Substitutions in a minibinder against an SCP2 domain-containing protein

Target, from an Alphaproteobacteria bacterium: MSDANTPNSLLAAAQKTFTEPFGGAITLLVEGGSDKAIRIDGRKTPPVVSAANAGGKADCIWRAAPDILLRAISGERGFESVYVSGQLSICGDMSVVARLNLKQAK

Starting binder: SRELERAVRRHFNPDHARLVMRFIRSAHPEDGLSPLESVRRIHRQAVAAGGSDIAFTAGAAPLLPDAEPIARRESQ

The two are predicted to dock like this:
Amino acid sequence: MSDANTPNSLLAAAQKTFTEPFGGAITLLVEGGSDKAIRIDGRKTPPVVSAANAGGKADCIWRAAPDILLRAISGERGFESVYVSGQLSICGDMSVVARLNLKQAK
Amino acid sequence: SRELERAVRRHFNPDHARLVMRFIRSAHPEDGLSPLESVRRIHRQAVAAGGSDIAFTAGAAPLLPDAEPIARRESQ
Repeated sequence: MSDANTPNSLLAAAQKTFTEPFGGAITLLVEGGSDKAIRIDGRKTPPVVSAANAGGKADCIWRAAPDILLRAISGERGFESVYVSGQLSICGDMSVVARLNLKQAK
Repeated sequence: SRELERAVRRHFNPDHARLVMRFIRSAHPEDGLSPLESVRRIHRQAVAAGGSDIAFTAGAAPLLPDAEPIARRESQ
């Protein structure tokens, strides 16, 4: 069953995690997967999370392997750790990233 | 590490400085990364992103300990 539900798992995790507006939009791109993406519109209250195609406009793009993206947004290790380690790529407006306050597993 | 935090606040705007400090603090000593190594990795990531955020990329460079103070051989 190669139709892994990683984008669906990311969608659900993003809906749970992104609960406060952050004044921008983020696209999550799964490296090595389909061209499907998750868009998080943080200009809305609450943010609107939707499935999107990879070519959509966003203020920043997060790219990583599927399990790394899930860890980045689930709060267990936080996006900060996987970015510093080089496992998560962020391209675009880092001020949008600075405004994020995701729940942490602490 | 207060010297590092002050340097971060000097070289980055407030939003970026806050984010950099979050990155540094996410790399606890148990994870094997020093704060300065975290800054090196932050800069490397920003450059790899093509400098897409010019101010963020430029802010990290002055903080890097590099071979400008020339790397020394251990003698004692």

The binder has 76 residues, and every residue named here with a higher number belongs to the target. Binder helix 2 lies across a largely nonpolar patch formed by target Phe79, Tyr83, Val84, Met94, Val97 and Ala98, with Glu80 and Ser95 as polar partners. Helix 3 and the following loop run along the target from Tyr83 to Met94, and Phe56 of helix 4 also touches Met94. All structures are computed, so every effect on binding is a prediction and not a measurement.

Design 1. Q45R scores far below the starting binder. Gln45, in helix 3, rests against target Tyr83 and hydrogen-bonds to the backbone of Tyr83 and Leu88. With arginine, the model finds no reliable binding arrangement. A longer, charged side chain probably cannot reproduce the fit of the neutral amide.

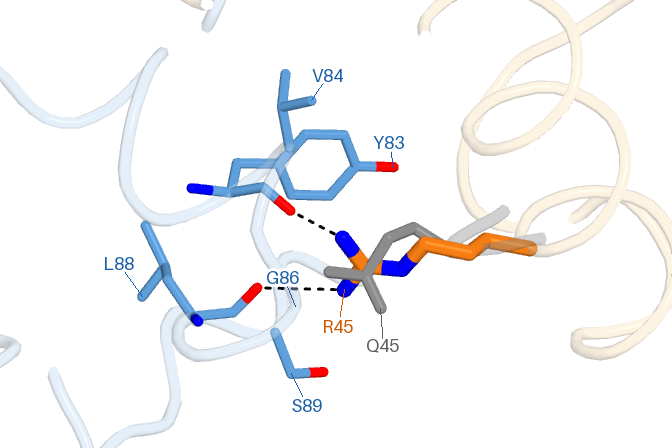
Q45R near target Tyr83, Val84 and Leu88, with the old side chain gray, the new one orange and target residues blue. Each close-up shows one of several predicted models, with close polar atoms joined by dashes; the description keeps to bonds found in a majority of the models.

Design 2. Q45K underperforms the starting binder in silico by a wide margin, and the complex is again uncertain. Lysine can donate hydrogen bonds but cannot accept them, and its charge may be poorly accommodated beside target Tyr83.

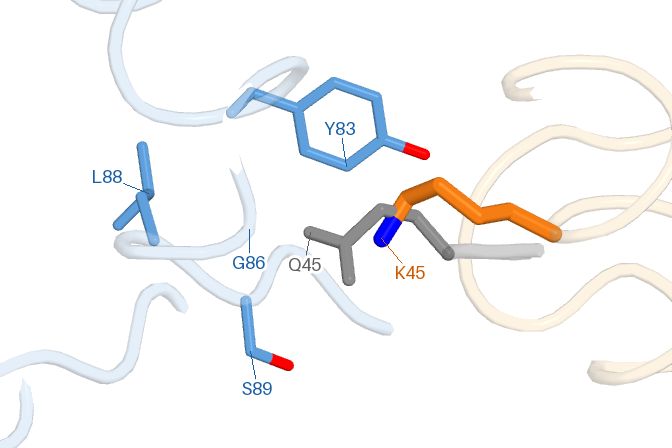
Q45K beside target Tyr83, Gly86, Leu88 and Ser89.

Design 3. With Q45W/A46S/S52N, predicted affinity is much lower than at the start, and no dependable pose emerges. A bulky ring replaces the Gln45 amide, neighboring Ala46 becomes polar at the edge of target Tyr83, and loop residue Ser52 changes where it bonded to the Gly92 backbone. Losing Gln45 is a plausible cause, although the effects cannot be separated.

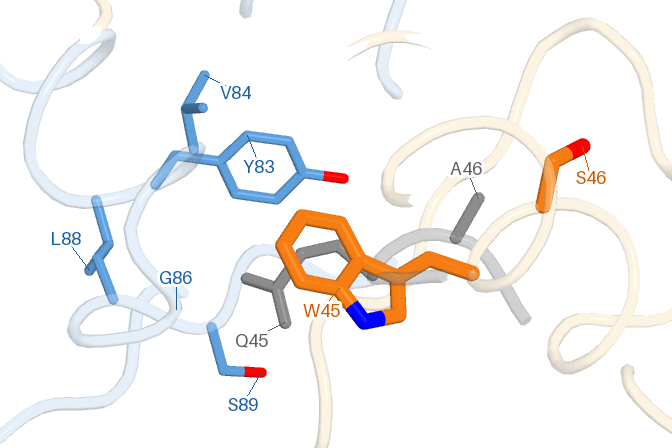
Q45W and A46S near target Tyr83, Val84 and Leu88.

Design 4. F12L/S26P/I42L scores far below the starting binder and cannot be placed reliably on the target. Loop residue Phe12 had no persistent contact, whereas Ser26 lay against target Glu80 and Ser81, and Ile42 of helix 3 against Tyr83. Proline lacks a backbone NH and may distort helix 2 at position 26, though the other substitutions could contribute.

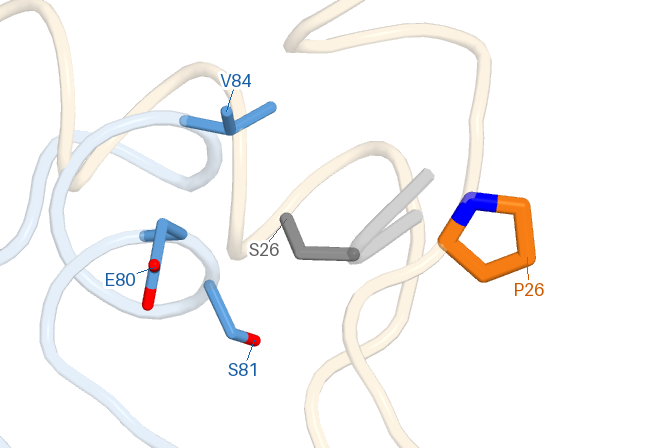
S26P overlaid on the earlier design's pose, with target Glu80, Ser81 and Val84.

Design 5. F23M outperforms the starting binder in silico and becomes the best design so far. In helix 2, Phe23 touched target Phe79, Glu80, Tyr83, Val84 and Met94. Methionine gives up Phe79 and Met94 but keeps the rest, while binder Ile42 gains contact with Val84. Its flexible, nonpolar chain may let the helices settle differently in this background, but the contacts do not clearly explain the gain.

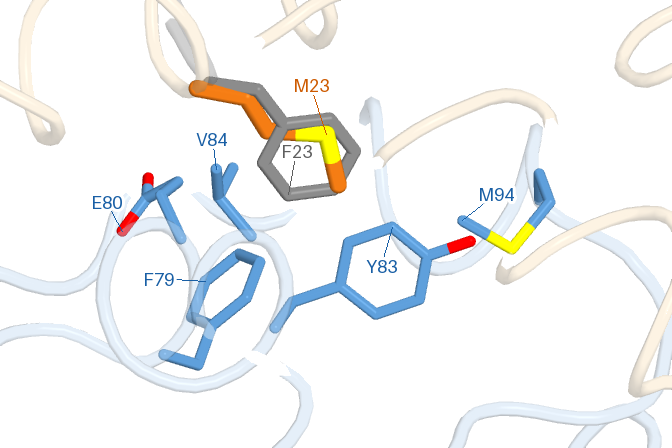
F23M among target Phe79, Glu80, Tyr83, Val84 and Met94.

Design 6. For D15E, predicted affinity is lower than for design 5. Asp15, in helix 2, only grazes target Ala98 and Arg99, while the longer glutamate reaches Arg99 and forms a salt bridge. The added interaction does not account for the decline, and shows that a new charge pair need not improve a design.

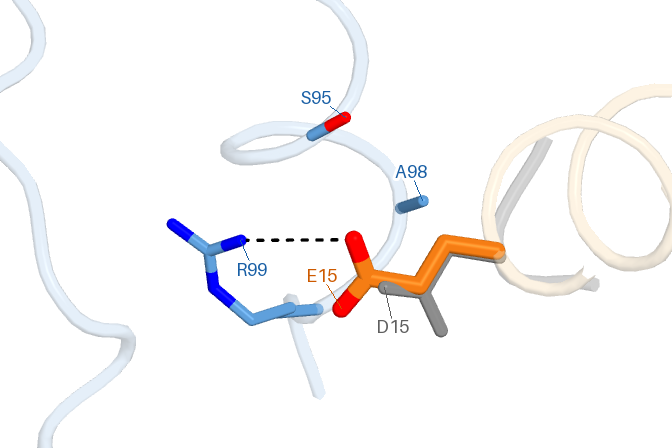
D15E facing target Ser95, Ala98 and Arg99.

Design 7. D15E/M23F/R41Q scores below design 5. Glu15 pairs with target Arg99 and hydrogen-bonds to Ser95, Phe23 regains Phe79 and Met94, and binder His28 meets Arg77. In helix 3, however, Gln41 only brushes Val84, against which Arg41 had rested, and Ile42 loses Val84. Looser packing there may outweigh the additions.

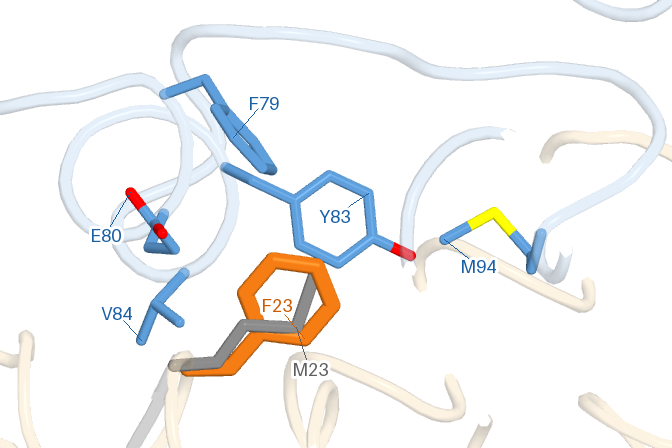
M23F with target Phe79, Glu80, Tyr83, Val84 and Met94.

Design 8. M23F/H28S/R41Q underperforms design 5 in silico. Position 28, in helix 2, has no lasting target contact as either histidine or serine. Phe23 recovers its broader packing, but Gln41 and Ile42 again make little or no contact with target Val84, consistent with the interpretation of design 7.

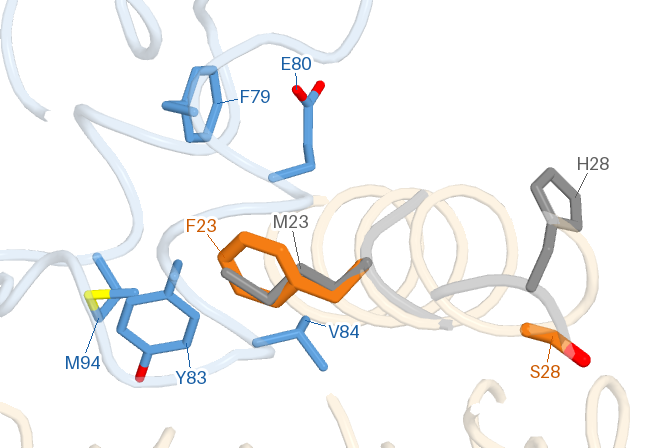
M23F and H28S, shown with target Phe79, Glu80, Tyr83, Val84 and Met94.

Design 9. D15G/R18E/I42V has a much lower predicted affinity than design 5. Helix 2 positions 15 and 18 lose their glancing contacts around target Ala98, and the smaller Val42 keeps Tyr83 but not Val84. The binder shifts, making some new contacts but losing the His16 hydrogen bond to Ser95 and the packing of Leu19 on Phe79 and Arg22 on Glu80. Glycine may also destabilize the helix, but no one substitution can be blamed.

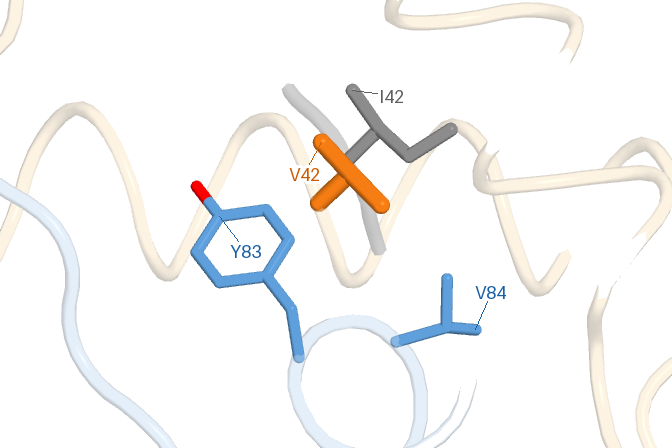
I42V next to target Tyr83 and Val84.

Design 10. D31Q/Q45H/S52V scores below design 5. Gln31, in helix 2, adds hydrogen bonding to target Ser81 where aspartate had no stable contact. His45 bonds to the backbone of Tyr83, Val84 and Gly86 but not Leu88, and Val52 touches Gly92 without the serine's hydrogen bond. The original bonds to Leu88 and Gly92 may be worth more than their replacements.

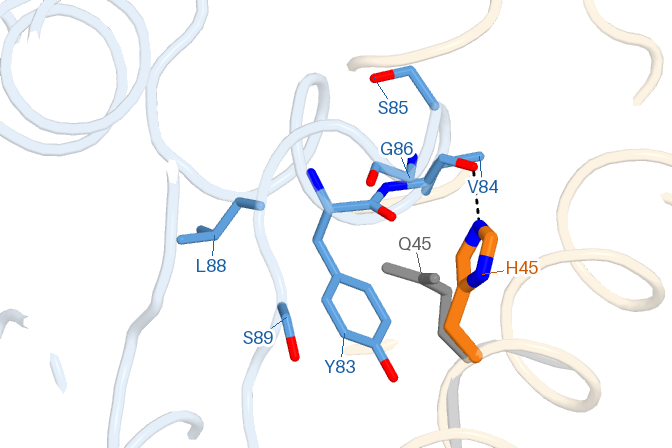
Q45H beside the target segment from Tyr83 to Ser89.

Design 11. M23F/I42L/G51K falls far below design 5 in silico, and its position on the target is unresolved. Phe23 is compatible with a defined interface in other designs, which directs suspicion to the remaining substitutions. Leucine changes the shape presented to target Tyr83 and Val84, while replacing Gly51, which had no consistent contact, may restrict the loop.

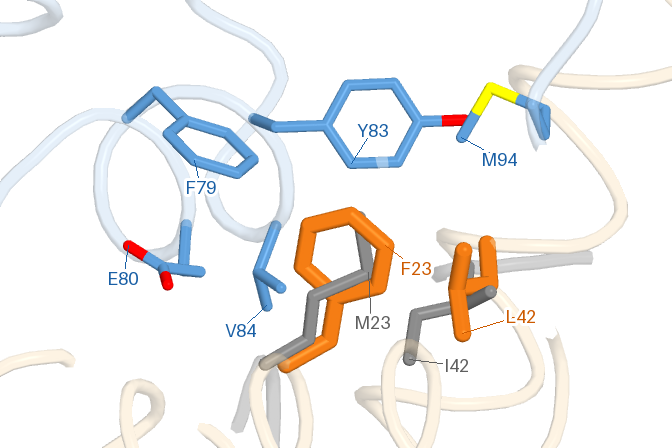
M23F and I42L near target Phe79, Glu80, Tyr83, Val84 and Met94.

Design 12. With H16N, predicted affinity is far lower than for design 5. His16, in helix 2, lies against target Met94 and hydrogen-bonds to Ser95, whereas asparagine makes only marginal contact with them and with Ala98. The imidazole ring apparently supplies reach and packing surface that the small amide lacks.

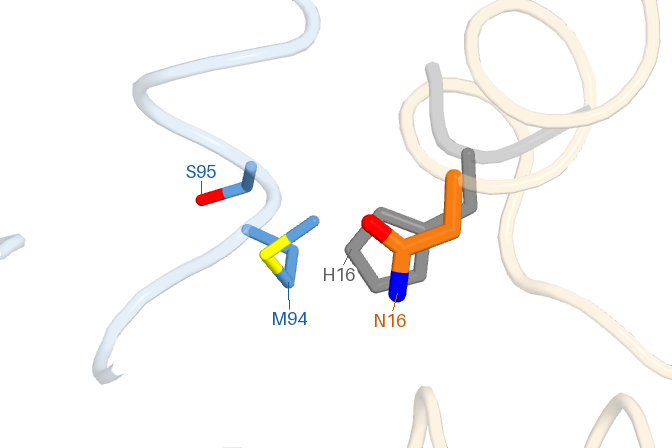
H16N opposite target Met94 and Ser95.

Design 13. A27V/S38E/D53S scores far below design 5, with no trustworthy model of the complex. Ala27 in helix 2 and Ser38 in helix 3 both skim target Val84, so larger residues may crowd it. Serine at loop position 53 removes a like charge near target Asp93, but also replaces a residue that packed against Met94 and bonded to its backbone.

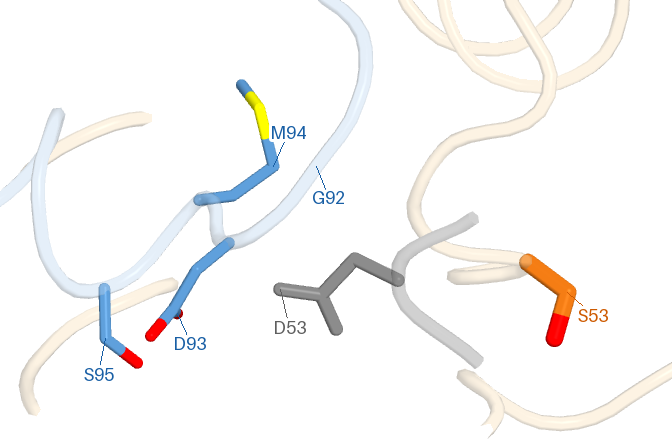
D53S overlaid on the earlier design's pose, with target Gly92, Asp93, Met94 and Ser95.

Design 14. D15T/R41L/Q45H strongly underperforms design 5 in silico. Thr15 remains peripheral at target Ala98, and Leu41 scarcely reaches Val84 despite being nonpolar. His45 bonds to the backbone of Tyr83 and Val84 and again misses Leu88. A weaker hold by helix 3 is a possible explanation.

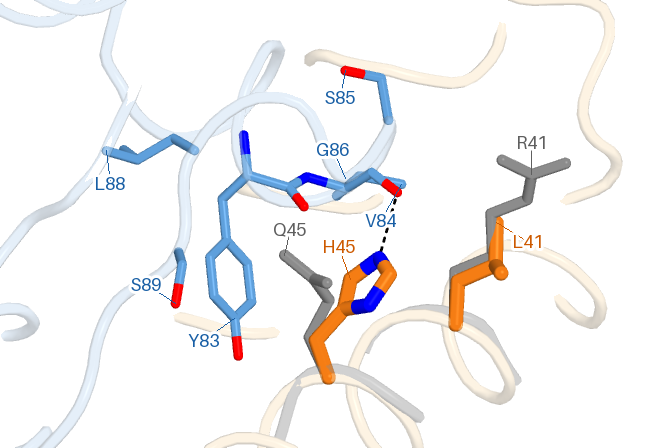
Q45H and R41L beside the target segment from Tyr83 to Ser89.

Design 15. M23D gives a much lower predicted affinity than design 5 and no credible pose. Met23 sat against target Glu80, Tyr83 and Val84. Aspartate would bring a short, charged group into these largely nonpolar surroundings and close to another acid, both probably unfavorable.

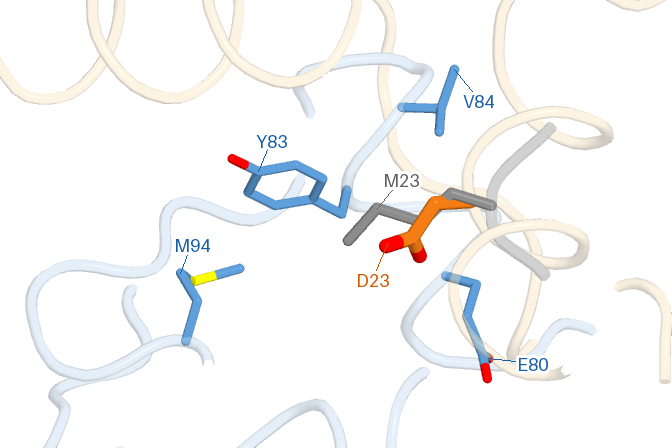
M23D overlaid on the earlier design's pose, with target Glu80, Tyr83, Val84 and Met94.

Design 16. R22G/M23K/F56L scores far below design 5, and the binding mode is undetermined. Glycine removes the helix 2 arginine that formed a salt bridge with target Glu80 and bonded to the Leu100 backbone. Lysine puts a charge at position 23, and leucine replaces the Phe56 ring against Met94. Any of these could contribute.

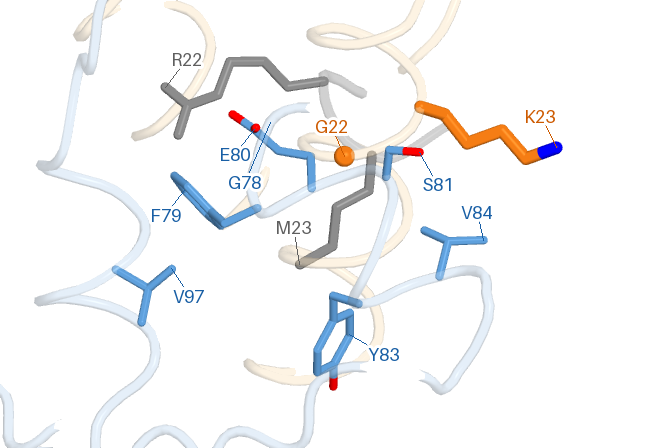
R22G and M23K overlaid on the earlier design's pose, near target Phe79, Glu80, Tyr83 and Val84.

Design 17. For M23R/R41L/A46V, predicted affinity is far below that of design 5, and the model does not settle on a complex. Leu41 alters the contact with target Val84, and Val46 adds bulk beside Tyr83. Although arginine might pair with Glu80, the result fits the inference that position 23 needs a nonpolar side chain.

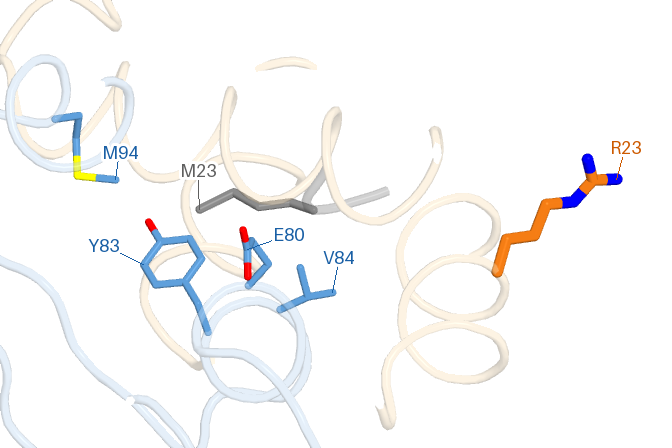
M23R overlaid on the earlier design's pose, with target Glu80, Tyr83, Val84 and Met94.

Design 18. D15E/P29E/R41Q outperforms design 5 in silico and is carried forward, with Met23, as the best design so far. Glu15 engages target Ser95 and Arg99, and Gln41 now packs on Val84 and bonds to its backbone, although Leu19 loses Phe79. Position 29 has no steady contact before or after, yet neighboring Glu30 gains a salt bridge to Arg77 and hydrogen bonds to Ser81 and the Gly78 backbone. Removing proline may let this part of helix 2 reposition, but P29E is not tested alone.

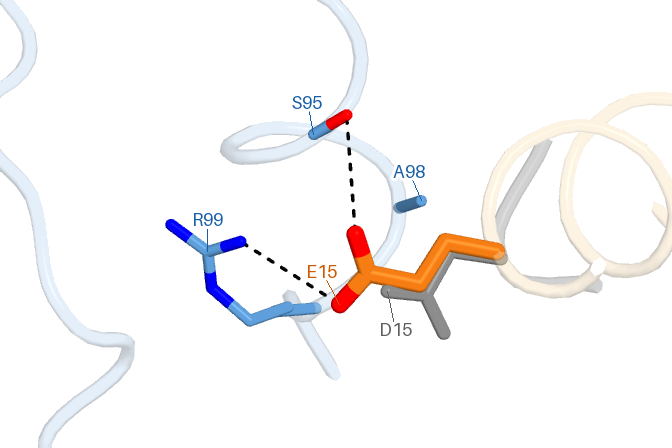
D15E with target Ser95, Ala98 and Arg99.

Design 19. M23F/H28S/P69R scores above design 18, and its substitutions are retained. Phe23 adds target Met94 to the contacts of methionine, Leu19 also reaches Met94, and Glu15 packs against Ser95 and Ala98, while Ile42 loses Val84. Neither position 28 nor position 69, in helix 4, contacts the target consistently, so any effect of theirs is probably indirect. Together with design 5, this suggests that the preference between phenylalanine and methionine depends on the surrounding sequence.

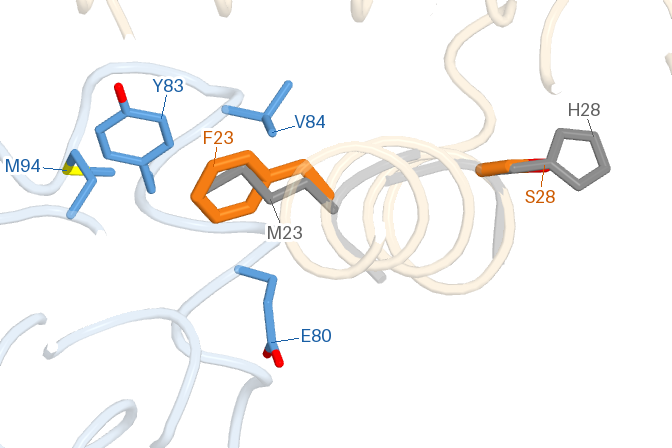
M23F and H28S, shown with target Glu80, Tyr83, Val84 and Met94.

Design 19 is the best overall, with a confidently modeled interface and a much higher predicted affinity than the starting binder. It carries D15E/H28S/P29E/R41Q/P69R, position 23 having returned to phenylalanine.

Final binder: SRELERAVRRHFNPEHARLVMRFIRSASEEDGLSPLESVRQIHRQAVAAGGSDIAFTAGAAPLLPDAERIARRESQ

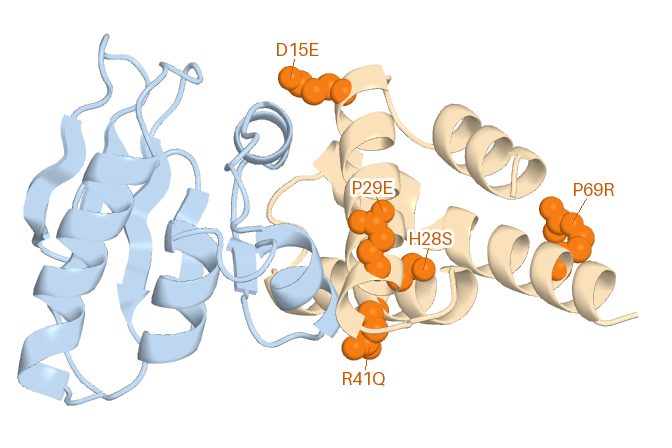
The final complex, with the target pale blue, the binder pale orange and side chains that differ from the start as orange spheres.

The predictions favor a nonpolar center, with phenylalanine or methionine at binder position 23 against target Tyr83 and Val84, and Leu19 and Phe56 against Met94. Single substitutions give the clearest support for keeping His16 at Met94 and Ser95, and Gln45 at the backbone of Tyr83 and Leu88. The best model also holds the target backbone through Gln41, Ser52 and Asp53. Around this center it places complementary charges: Arg22 opposite target Glu80, Glu30 and Asp31 opposite Arg77, and Glu15 opposite Arg99, although Glu15 appears in improved designs only alongside other changes.

The predictions disfavor charge at positions 23 and 45 and a small amide at position 16. On weaker evidence from combined substitutions, they also argue against proline at 26, replacing Ile42, and added bulk at 27, 38 or 46.